Target, protein activator of alkane oxidation PraB from Caulobacter: MSWISRLSAAALTATLLAATSAHAQTITPNPNTFTITGGMNIDPGVATCNFTMTFDVPAGGASATVTSAAITGGSSNCPAITFKGAPWNVRVGAGKLYVDNFDLFVFPNNPCGGGTLEMDWVTSATTNGYGFFYSQIGWCTVFGAGEVNSTVPIYVN

Starting binder, a 119-residue nanobody (VHH): EVQLVESGGGVVQPGGSLRLSCAASGFTISSYNSYWYRQAAGIERELIASITRGGTTYYVDSVKGRFTISRDNSENTMYLQMNSLRAEDTGLYYCATNIKPSGRKLKVWGQGTLVTVSS

Modelled complex:
């Protein structure tokens, strides 16, 4: 006596595992080294100083380091202003670079007290520049802008 | 309430001397870094001297050797001794102190005292 004709319709439910890629913002091209130049207004020094910074971008471009920085001229107080604590780590956001633990001396042994320098990054066919607007660096407030010095455009995506 | 009040400004001939005072209330001035600024007419305010809480002083070149910053902790007062005054020293002089009440950074300014160097 055989009653083995139960057809179980096995519904093959293919669970589609959608692998969503997390897209980290990156600096391109990478690896790379480039400089920026610009002007920075610094309170409480009440100074507008020219400066340069060197960025080192490792393969992958998910971070960077400011490996050196210098005040290069400006108003009469600028000789008394120097950067403190380079090299600095750089975090990458959407169209932004964040220079962490950024600091400077207003006079010798008079640090601003540290903070994050938030840079807005602009890259187009004719422009490769940046700005930072009223970043709070300890007791100091800084704002500035300048140009990216590179033979190829530097993108922050 | 925290406050800084400058005094001691006035009219003086070239080569003369003045001592400015910056009296602090609501905080201990020697616990923080303090500064002197000056502002000539039509010019941005210029930082000219500083004293750290540890007592280290700094001067810009235009005043070095002529101006001396100091503090009297018993009076809770900072001073600027100005010697060999020149016409270009004319301006409004401000003191400032960077304080940190309850961990928040705050810059305290005085209202200024006028120094006029003229014959």
């Amino acid at each position: 006596m055989s009653w083995i004709s139960r057809l179980s319709a096995a519904a093959l439910t293919a669970t589609l595992l959608a692998a969503t890629s997390a897209h980290a913002q990156t600096i391109t091209p990478n690896p790379n080294t480039f400089t920026i130049t610009g002007g920075m207004n610094i309170d409480p020094g009440v100074a507008t100083c020219n400066f340069t910074m060197t960025f080192d971008v490792p393969a992958g471009g998910a971070s960077a380091t400011v490996t050196s920085a210098a005040i290069t001229g400006g108003s009469s107080n600028c000789p008394a202003i120097t950067f403190k604590g380079a090299p600095w780590n750089v975090r990458v956001g959407a169209g932004k670079l964040y220079v962490d633990n950024f600091d400077l001396f207003v006079f010798p042994n008079n640090p601003c007290g540290g903070g994050t320098l938030e840079m807005d990054w602009v890259t187009s066919a004719t422009t490769n520049g940046y700005g930072f607007f009223y970043s709070q660096i300890g007791w100091c407030t800084v704002f500035g802008a300048g140009e990216v010095n590179s033979t190829v455009p530097i993108y922050v995506n | 309430e925290v406050q800084l009040v400058e005094s001691g400004g006035g009219v003086v001939q070239p080569g003369g001397s003045l001592r400015l005072s910056c009296a602090a209330s609501g905080f201990t001035i020697s616990s923080y870094n303090s500064y002197w600024y000056r502002q000539a007419a039509g010019i941005e305010r210029e930082l000219i001297a500083s004293i750290t809480r540890g007592g280290t002083t700094y001067y810009v070149d235009s005043v070095k050797g002529r101006f001396t910053i100091s503090r009297d902790n018993s009076e809770n007062t900072m001073y600027l001794q100005m010697n060999s005054l020149r016409a270009e020293d004319t301006g409004l002089y401000y003191c400032a102190t960077n304080i940190k009440p309850s961990g928040r950074k705050l810059k305290v300014w005085g209202q200024g005292t006028l120094v006029t160097v003229s014959s």

The site lay in PraB's loops, around Pro44 and Gly45, the stretch from Phe107 to Asn110, and Trp139. Binder Tyr37 and Lys107 rested against target Pro44, while binder Leu47, Ser50, Tyr58 and Val60 gathered around target Phe107. Binder Asn33, Tyr35 and Ser50 hydrogen-bonded to target Asn110, and CDR3 lay along target Trp139. Numbering runs sequentially along each chain and follows no antibody scheme. All structures and outcomes here were computed, and none was tested experimentally. Each trial mutated the parent, meaning the best design up to that point, and was compared with it.

In trial 1, R53S+Y58H+S102R was predicted to make the binder superior to its parent. In CDR2, His58 kept the tyrosine's contacts with target Phe107 and Pro108, although the smaller ring no longer reached target Ala80. Binder Tyr37 gained a contact with target Gly45. Binder positions 53 and 102 had no consistent contact before or after, so position 58 offered the most direct explanation, but it was not isolated. All three mutations were carried forward.

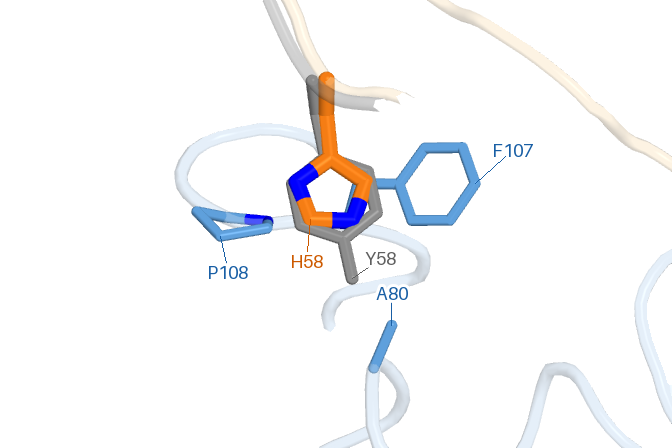
Y58H beside target Ala80, Phe107 and Pro108, with the old side chain gray, the new one orange and target residues blue. Only one of the repeated predictions is pictured each time, with dashes for its possible hydrogen bonds; the text goes by what most predictions agree on, which may be fewer bonds.

Trial 2 changed the binder by H58D+N98R+K105R, and predicted binding was impaired. Asp58 stayed on target Phe107 and Pro108, and both arginines touched target Trp139, but position 105 lost target Gly113. Binder Lys107 gained a salt bridge with target Asp43, while backbone hydrogen bonds from binder Leu47 to target Gly45 and binder Ile99 to target Trp139 disappeared. Those losses may have outweighed the new charge pair. The parent was kept.

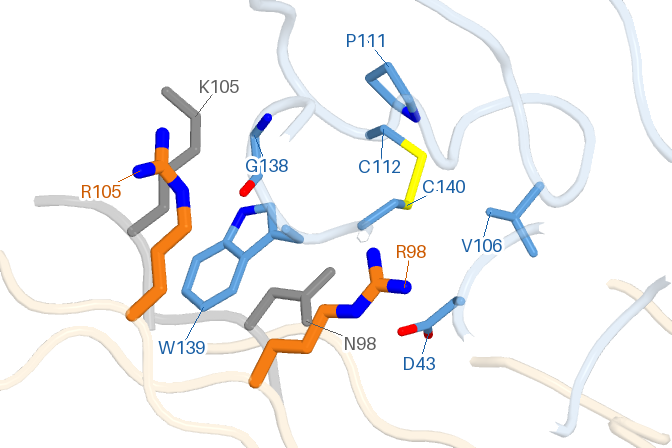
K105R and N98R with nearby target residues, including Asp43, Gly138 and Trp139.

The N98L mutation of trial 3 badly hurt predicted binding. Asn98, in CDR3, had lain against target Trp139, and with leucine the binder could no longer be placed reliably on PraB. Leucine is close to asparagine in size but lacks its polar amide, which suggested that this position needed more than a hydrophobic surface beside the indole. The mutation was dropped.

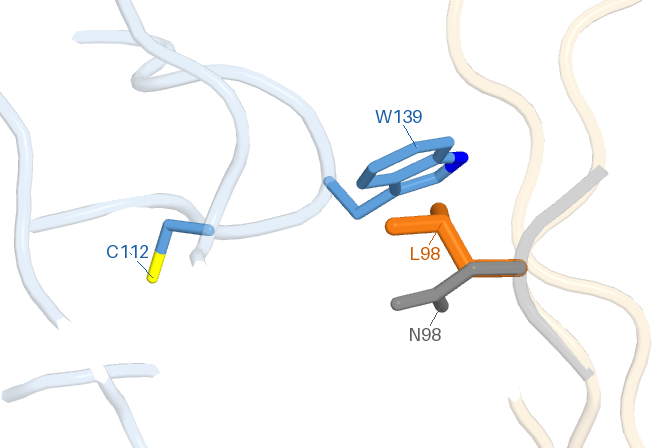
N98L overlaid on the parent's pose, near target Cys112 and Trp139.

With I99M in trial 4, the modelled complex seemed far more loosely bound. Binder Ile99 had hydrogen-bonded to target Trp139 through its backbone, which methionine could also supply, yet the variant had no well-defined binding mode. The contacts did not explain this, though a more flexible side chain might have supported CDR3 less well. Isoleucine stayed.

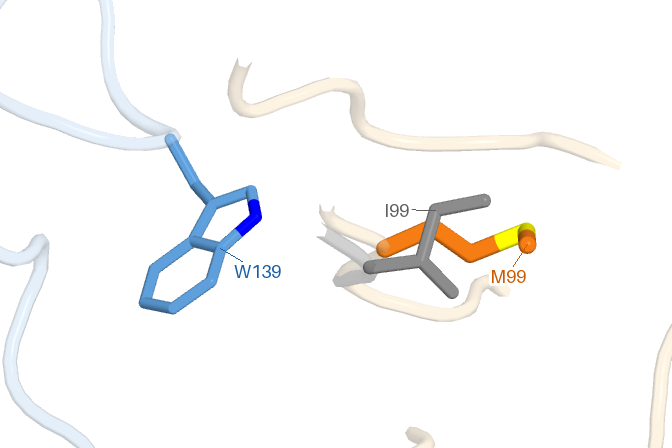
I99M beside target Trp139.

In trial 5, predicted binding with Y35N+S50R+N98H worsened sharply. Binder Tyr35 and Ser50 had hydrogen-bonded to target Asn110, with Ser50 also against target Phe107 and binder Asn98 against target Trp139. The variant's placement was uncertain, and it was discarded. Shortening the tyrosine while putting a long arginine in a serine's space may have disrupted the fit around Asn110, but no single mutation could be blamed.

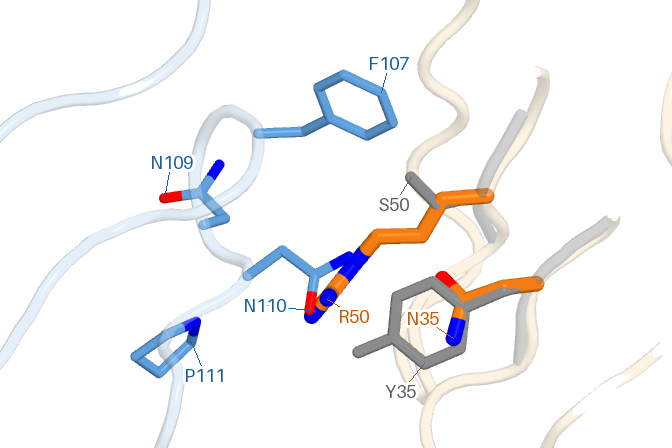
S50R and Y35N overlaid on the parent's pose, with target Phe107, Asn109, Asn110 and Pro111.

In trial 6, P101E gave a binder expected to surpass its parent. Neither proline nor glutamate at this CDR3 position made lasting contact with PraB, so the interface offered no direct explanation. Removing the proline ring may have freed the loop's backbone, or the added negative charge may have suited a loop rich in lysine and arginine. This variant became the parent.

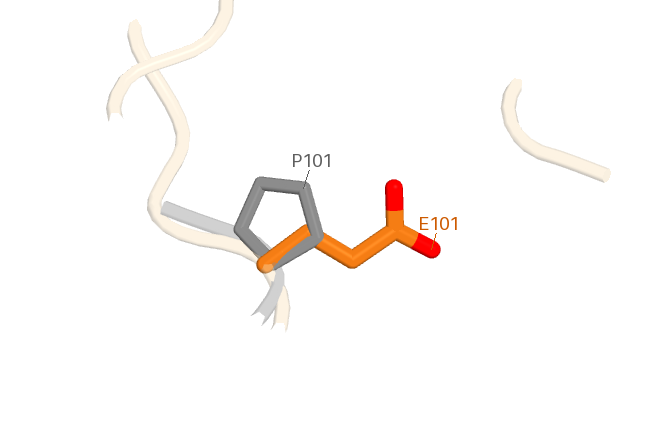
P101E, with no target residue close enough to be drawn.

Trial 7 introduced H58Y+E101P+L106R, and what followed was a severe impairment of predicted binding. Binder His58 had contacted target Phe107 and Pro108, and binder Leu106 had only grazed target Trp139. No dependable complex emerged for the variant, which was set aside. Two mutations restored starting residues and the third added positive charge to CDR3, but their effects could not be separated.

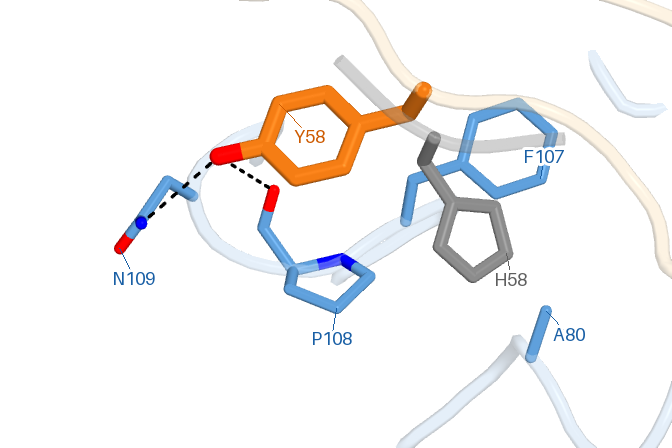
H58Y near target Ala80, Phe107, Pro108 and Asn109.

The T56V mutation of trial 8 was roughly neutral for predicted binding. Threonine and valine have similar shapes, and both merely brushed target Asn109 from CDR2. The hydroxyl therefore appeared to contribute little at this edge of the interface. The parent kept Thr56.

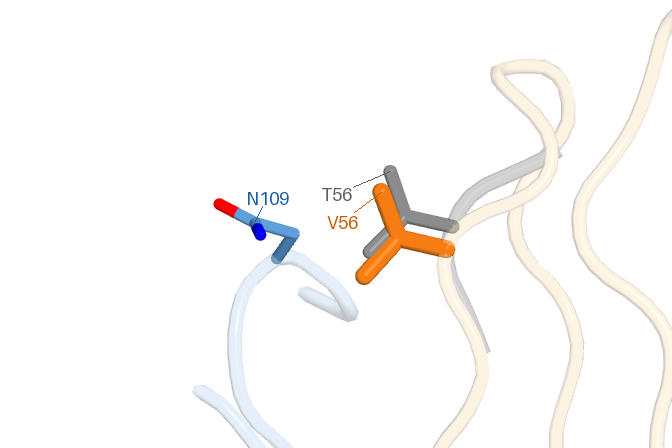
T56V beside target Asn109.

With Y35D+S50L+H58W in trial 9, the complex was predicted to be much looser. The mutations removed the binder hydroxyls that had bonded to target Asn110 and added bulk at positions 50 and 58, both next to target Phe107. Lost hydrogen bonds and crowding were plausible causes, although the variant had no reliable placement in which to check them. It was not retained.

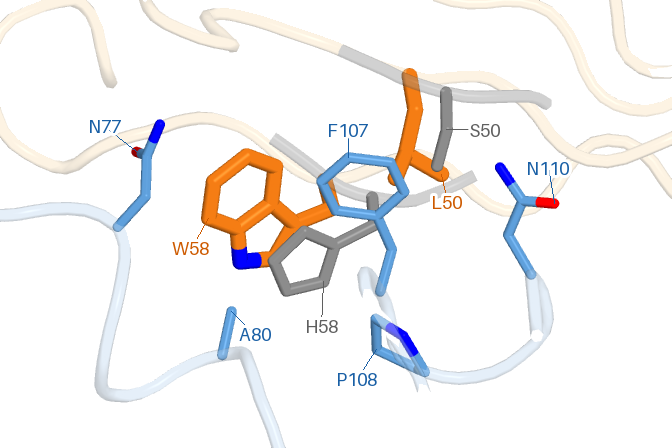
H58W and S50L among target residues including Phe107, Pro108 and Asn110.

In trial 10, computed binding with K105F worsened greatly. Binder Lys105 had stretched across target Gly113, Gly138 and Trp139, whereas the phenylalanine variant found no clear position on the target. A slender chain ending in an amine probably suited the exposed backbone of those glycines better than a rigid, nonpolar ring. Lysine was kept.

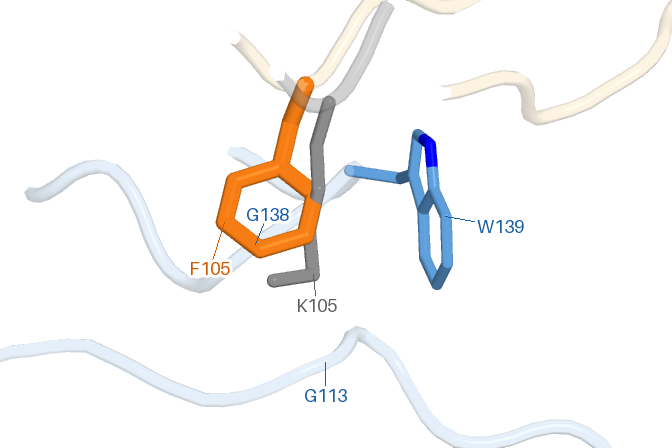
K105F overlaid on the parent's pose, with target Gly113, Gly138 and Trp139.

In trial 11, H58E+I99F+K100V made the binder far superior to its parent in predicted binding. Each new residue inherited its predecessor's contacts: Glu58 lay against target Phe107 and Pro108, the Phe99 backbone bonded to target Trp139, and Val100 rested on the same tryptophan. Binder Asn33 gained a hydrogen bond to the backbone of target Asn109 and binder Tyr37 met target Pro44, while binder Leu47 lost target Val46. Valine may have offered the indole a more compact nonpolar partner than lysine, but the gain belonged to the set, which was carried forward whole.

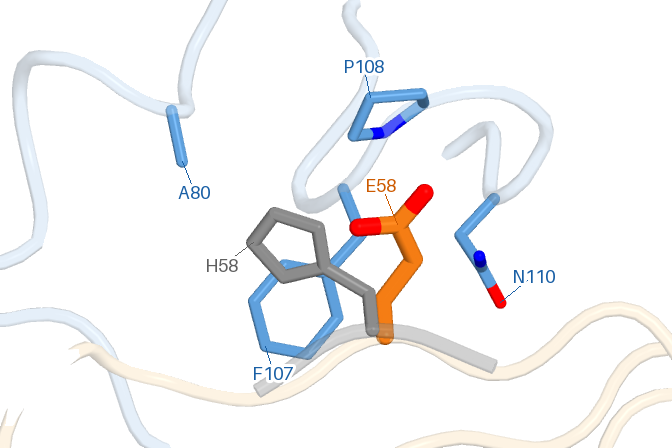
H58E near target Ala80, Phe107, Pro108 and Asn110.

Trial 12 altered the binder by Y35D+Y59F+N98D, with heavy impairment as the predicted result. Binder Tyr35 had bonded to target Asn110, binder Asn98 had touched target Trp139, and binder Tyr59 had only skimmed target Phe107. The variant could not be positioned with confidence and was dropped. Aspartate at position 35 probably lacked the tyrosine's reach, although that mutation was never tested alone.

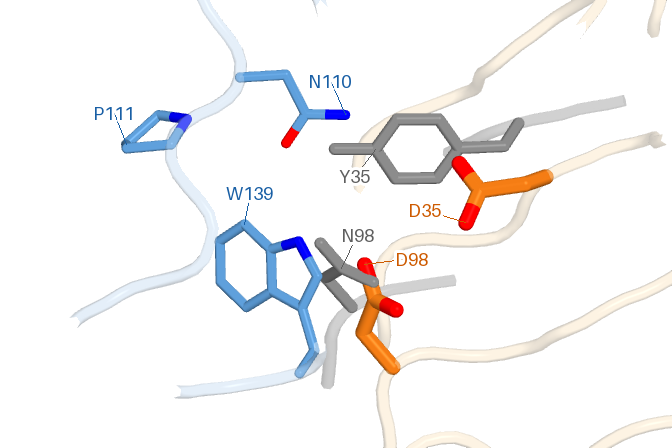
N98D and Y35D with target Asn110, Pro111 and Trp139.

The E58Y mutation of trial 13 strongly hurt modelled binding. Tyrosine kept target Phe107 and Pro108 and regained target Ala80, and binder Leu47 recovered target Val46, but the bond from binder Asn33 to the target Asn109 backbone was lost. This single reversion showed that glutamate was preferred in this parent, perhaps because it allowed that polar contact to form. The extra packing did not compensate, and Glu58 stayed.

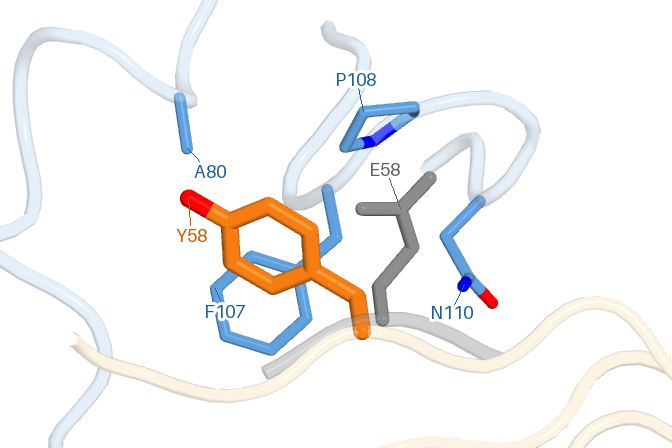
E58Y near target Ala80, Phe107, Pro108 and Asn110.

With K107D in trial 14, the computed complex seemed much more weakly held. Binder Lys107 had leaned on target Pro44, and the variant had no settled binding mode. Aspartate lacks lysine's long hydrocarbon stem, and its negative charge may also have been repelled by neighbouring target Asp43. The parent was unchanged.

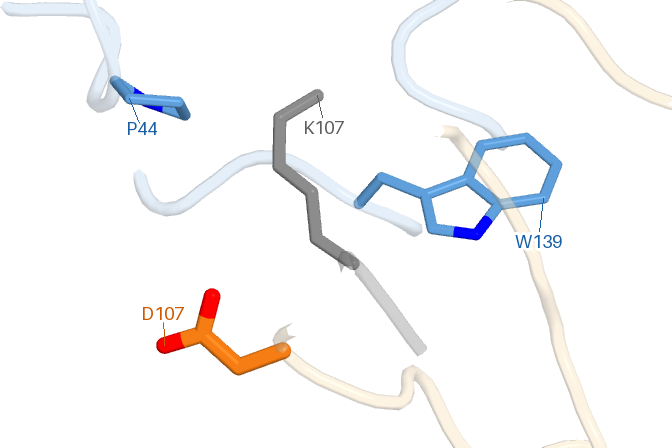
K107D overlaid on the parent's pose, with target Pro44 and Trp139.

In trial 15, expected binding with N98D+F99I+V100K worsened. All three positions still engaged target Trp139, now joined by binder Lys107, but binder Asn33 lost its bond to the target Asn109 backbone. The result was compatible with a benefit from Phe99 or Val100, although the aspartate could equally have been responsible. None of these mutations was kept.

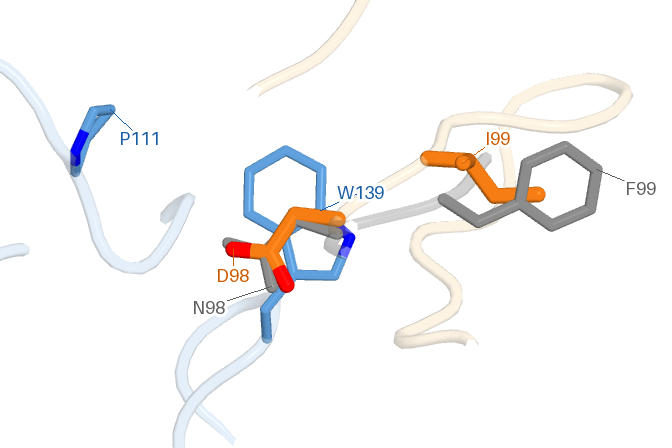
N98D and F99I beside target Pro111 and Trp139.

In trial 16, Y35H+N98H+L106E was predicted to leave the binder inferior to its parent. His35 touched target Asn110 without the tyrosine's hydrogen bond, His98 stayed on target Trp139, and Glu106 remained at that tryptophan's fringe. Binder Glu58 gained packing and hydrogen bonds with target Asn109 as binder Asn33 lost its bond there. The new polar contacts apparently did not make up for the other changes, and the variant was dropped.

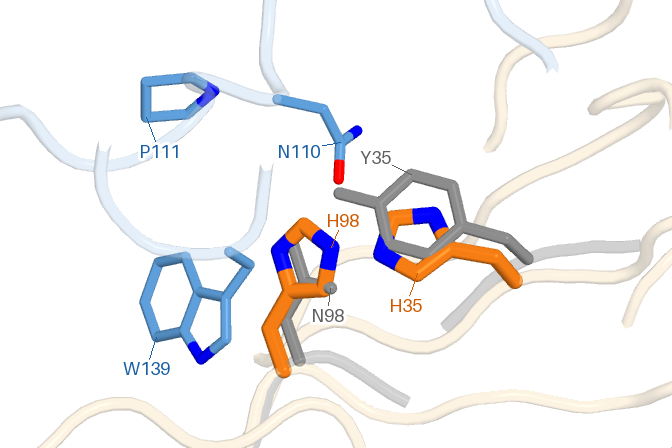
N98H and Y35H with target Asn110, Pro111 and Trp139.

The N98T mutation of trial 17 severely hurt predicted binding. Where binder Asn98 had sat against target Trp139, threonine left no trustworthy complex, so asparagine stayed. Polarity alone seemed insufficient. Arginine, aspartate and histidine had each kept the tryptophan contact in some variant, so a flat polar end group may have mattered, though none of those variants matched its parent.

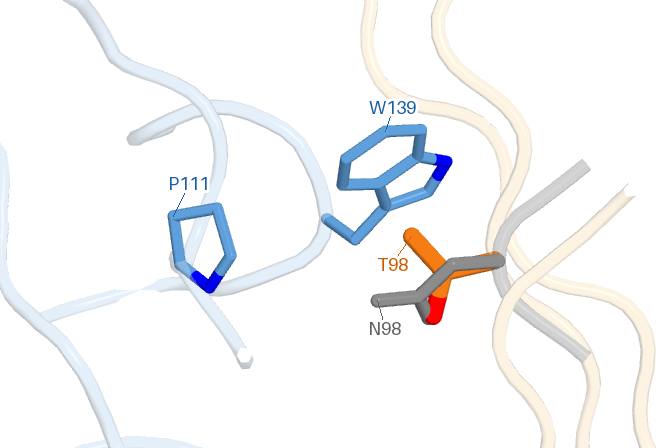
N98T overlaid on the parent's pose, near target Pro111 and Trp139.

The best design overall came from trial 11. It carried R53S+Y58E+I99F+K100V+P101E+S102R relative to the start, had a confidently modelled interface, and was predicted to bind far better than the starting nanobody.

Final sequence: EVQLVESGGGVVQPGGSLRLSCAASGFTISSYNSYWYRQAAGIERELIASITSGGTTEYVDSVKGRFTISRDNSENTMYLQMNSLRAEDTGLYYCATNFVERGRKLKVWGQGTLVTVSS

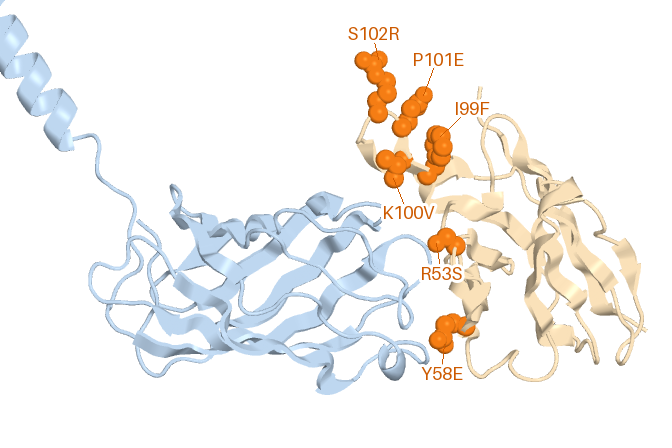
The final complex, with the target pale blue, the binder pale orange and side chains that differ from the start as orange spheres.

Around target Phe107 to Asn110, the predictions favored packing combined with hydrogen bonds. Binder Leu47, Val60 and the small Ser50 enclosed Phe107, Tyr35 and Ser50 offered hydroxyls to target Asn110, and binder Asn33 bonded to the backbone of target Asn109. At binder position 58, glutamate was strongly preferred to tyrosine. Every combination that replaced Tyr35 or Ser50 fared worse.

At target Trp139, they favored binder Asn98, a backbone hydrogen bond from position 99, and the long Lys105, which also bonded to the backbone of target Gly113. Binder Phe99 and Val100 were supported only as part of a set, whereas Glu101 helped on its own without a steady contact. At target Pro44, they favored the rings of binder Tyr37 and Trp109 and the stem of Lys107, with the binder Leu47 backbone bonded to target Gly45. The clearest binder substitutions to avoid were leucine or threonine at 98, methionine at 99, phenylalanine at 105, aspartate at 107 and a return to tyrosine at 58.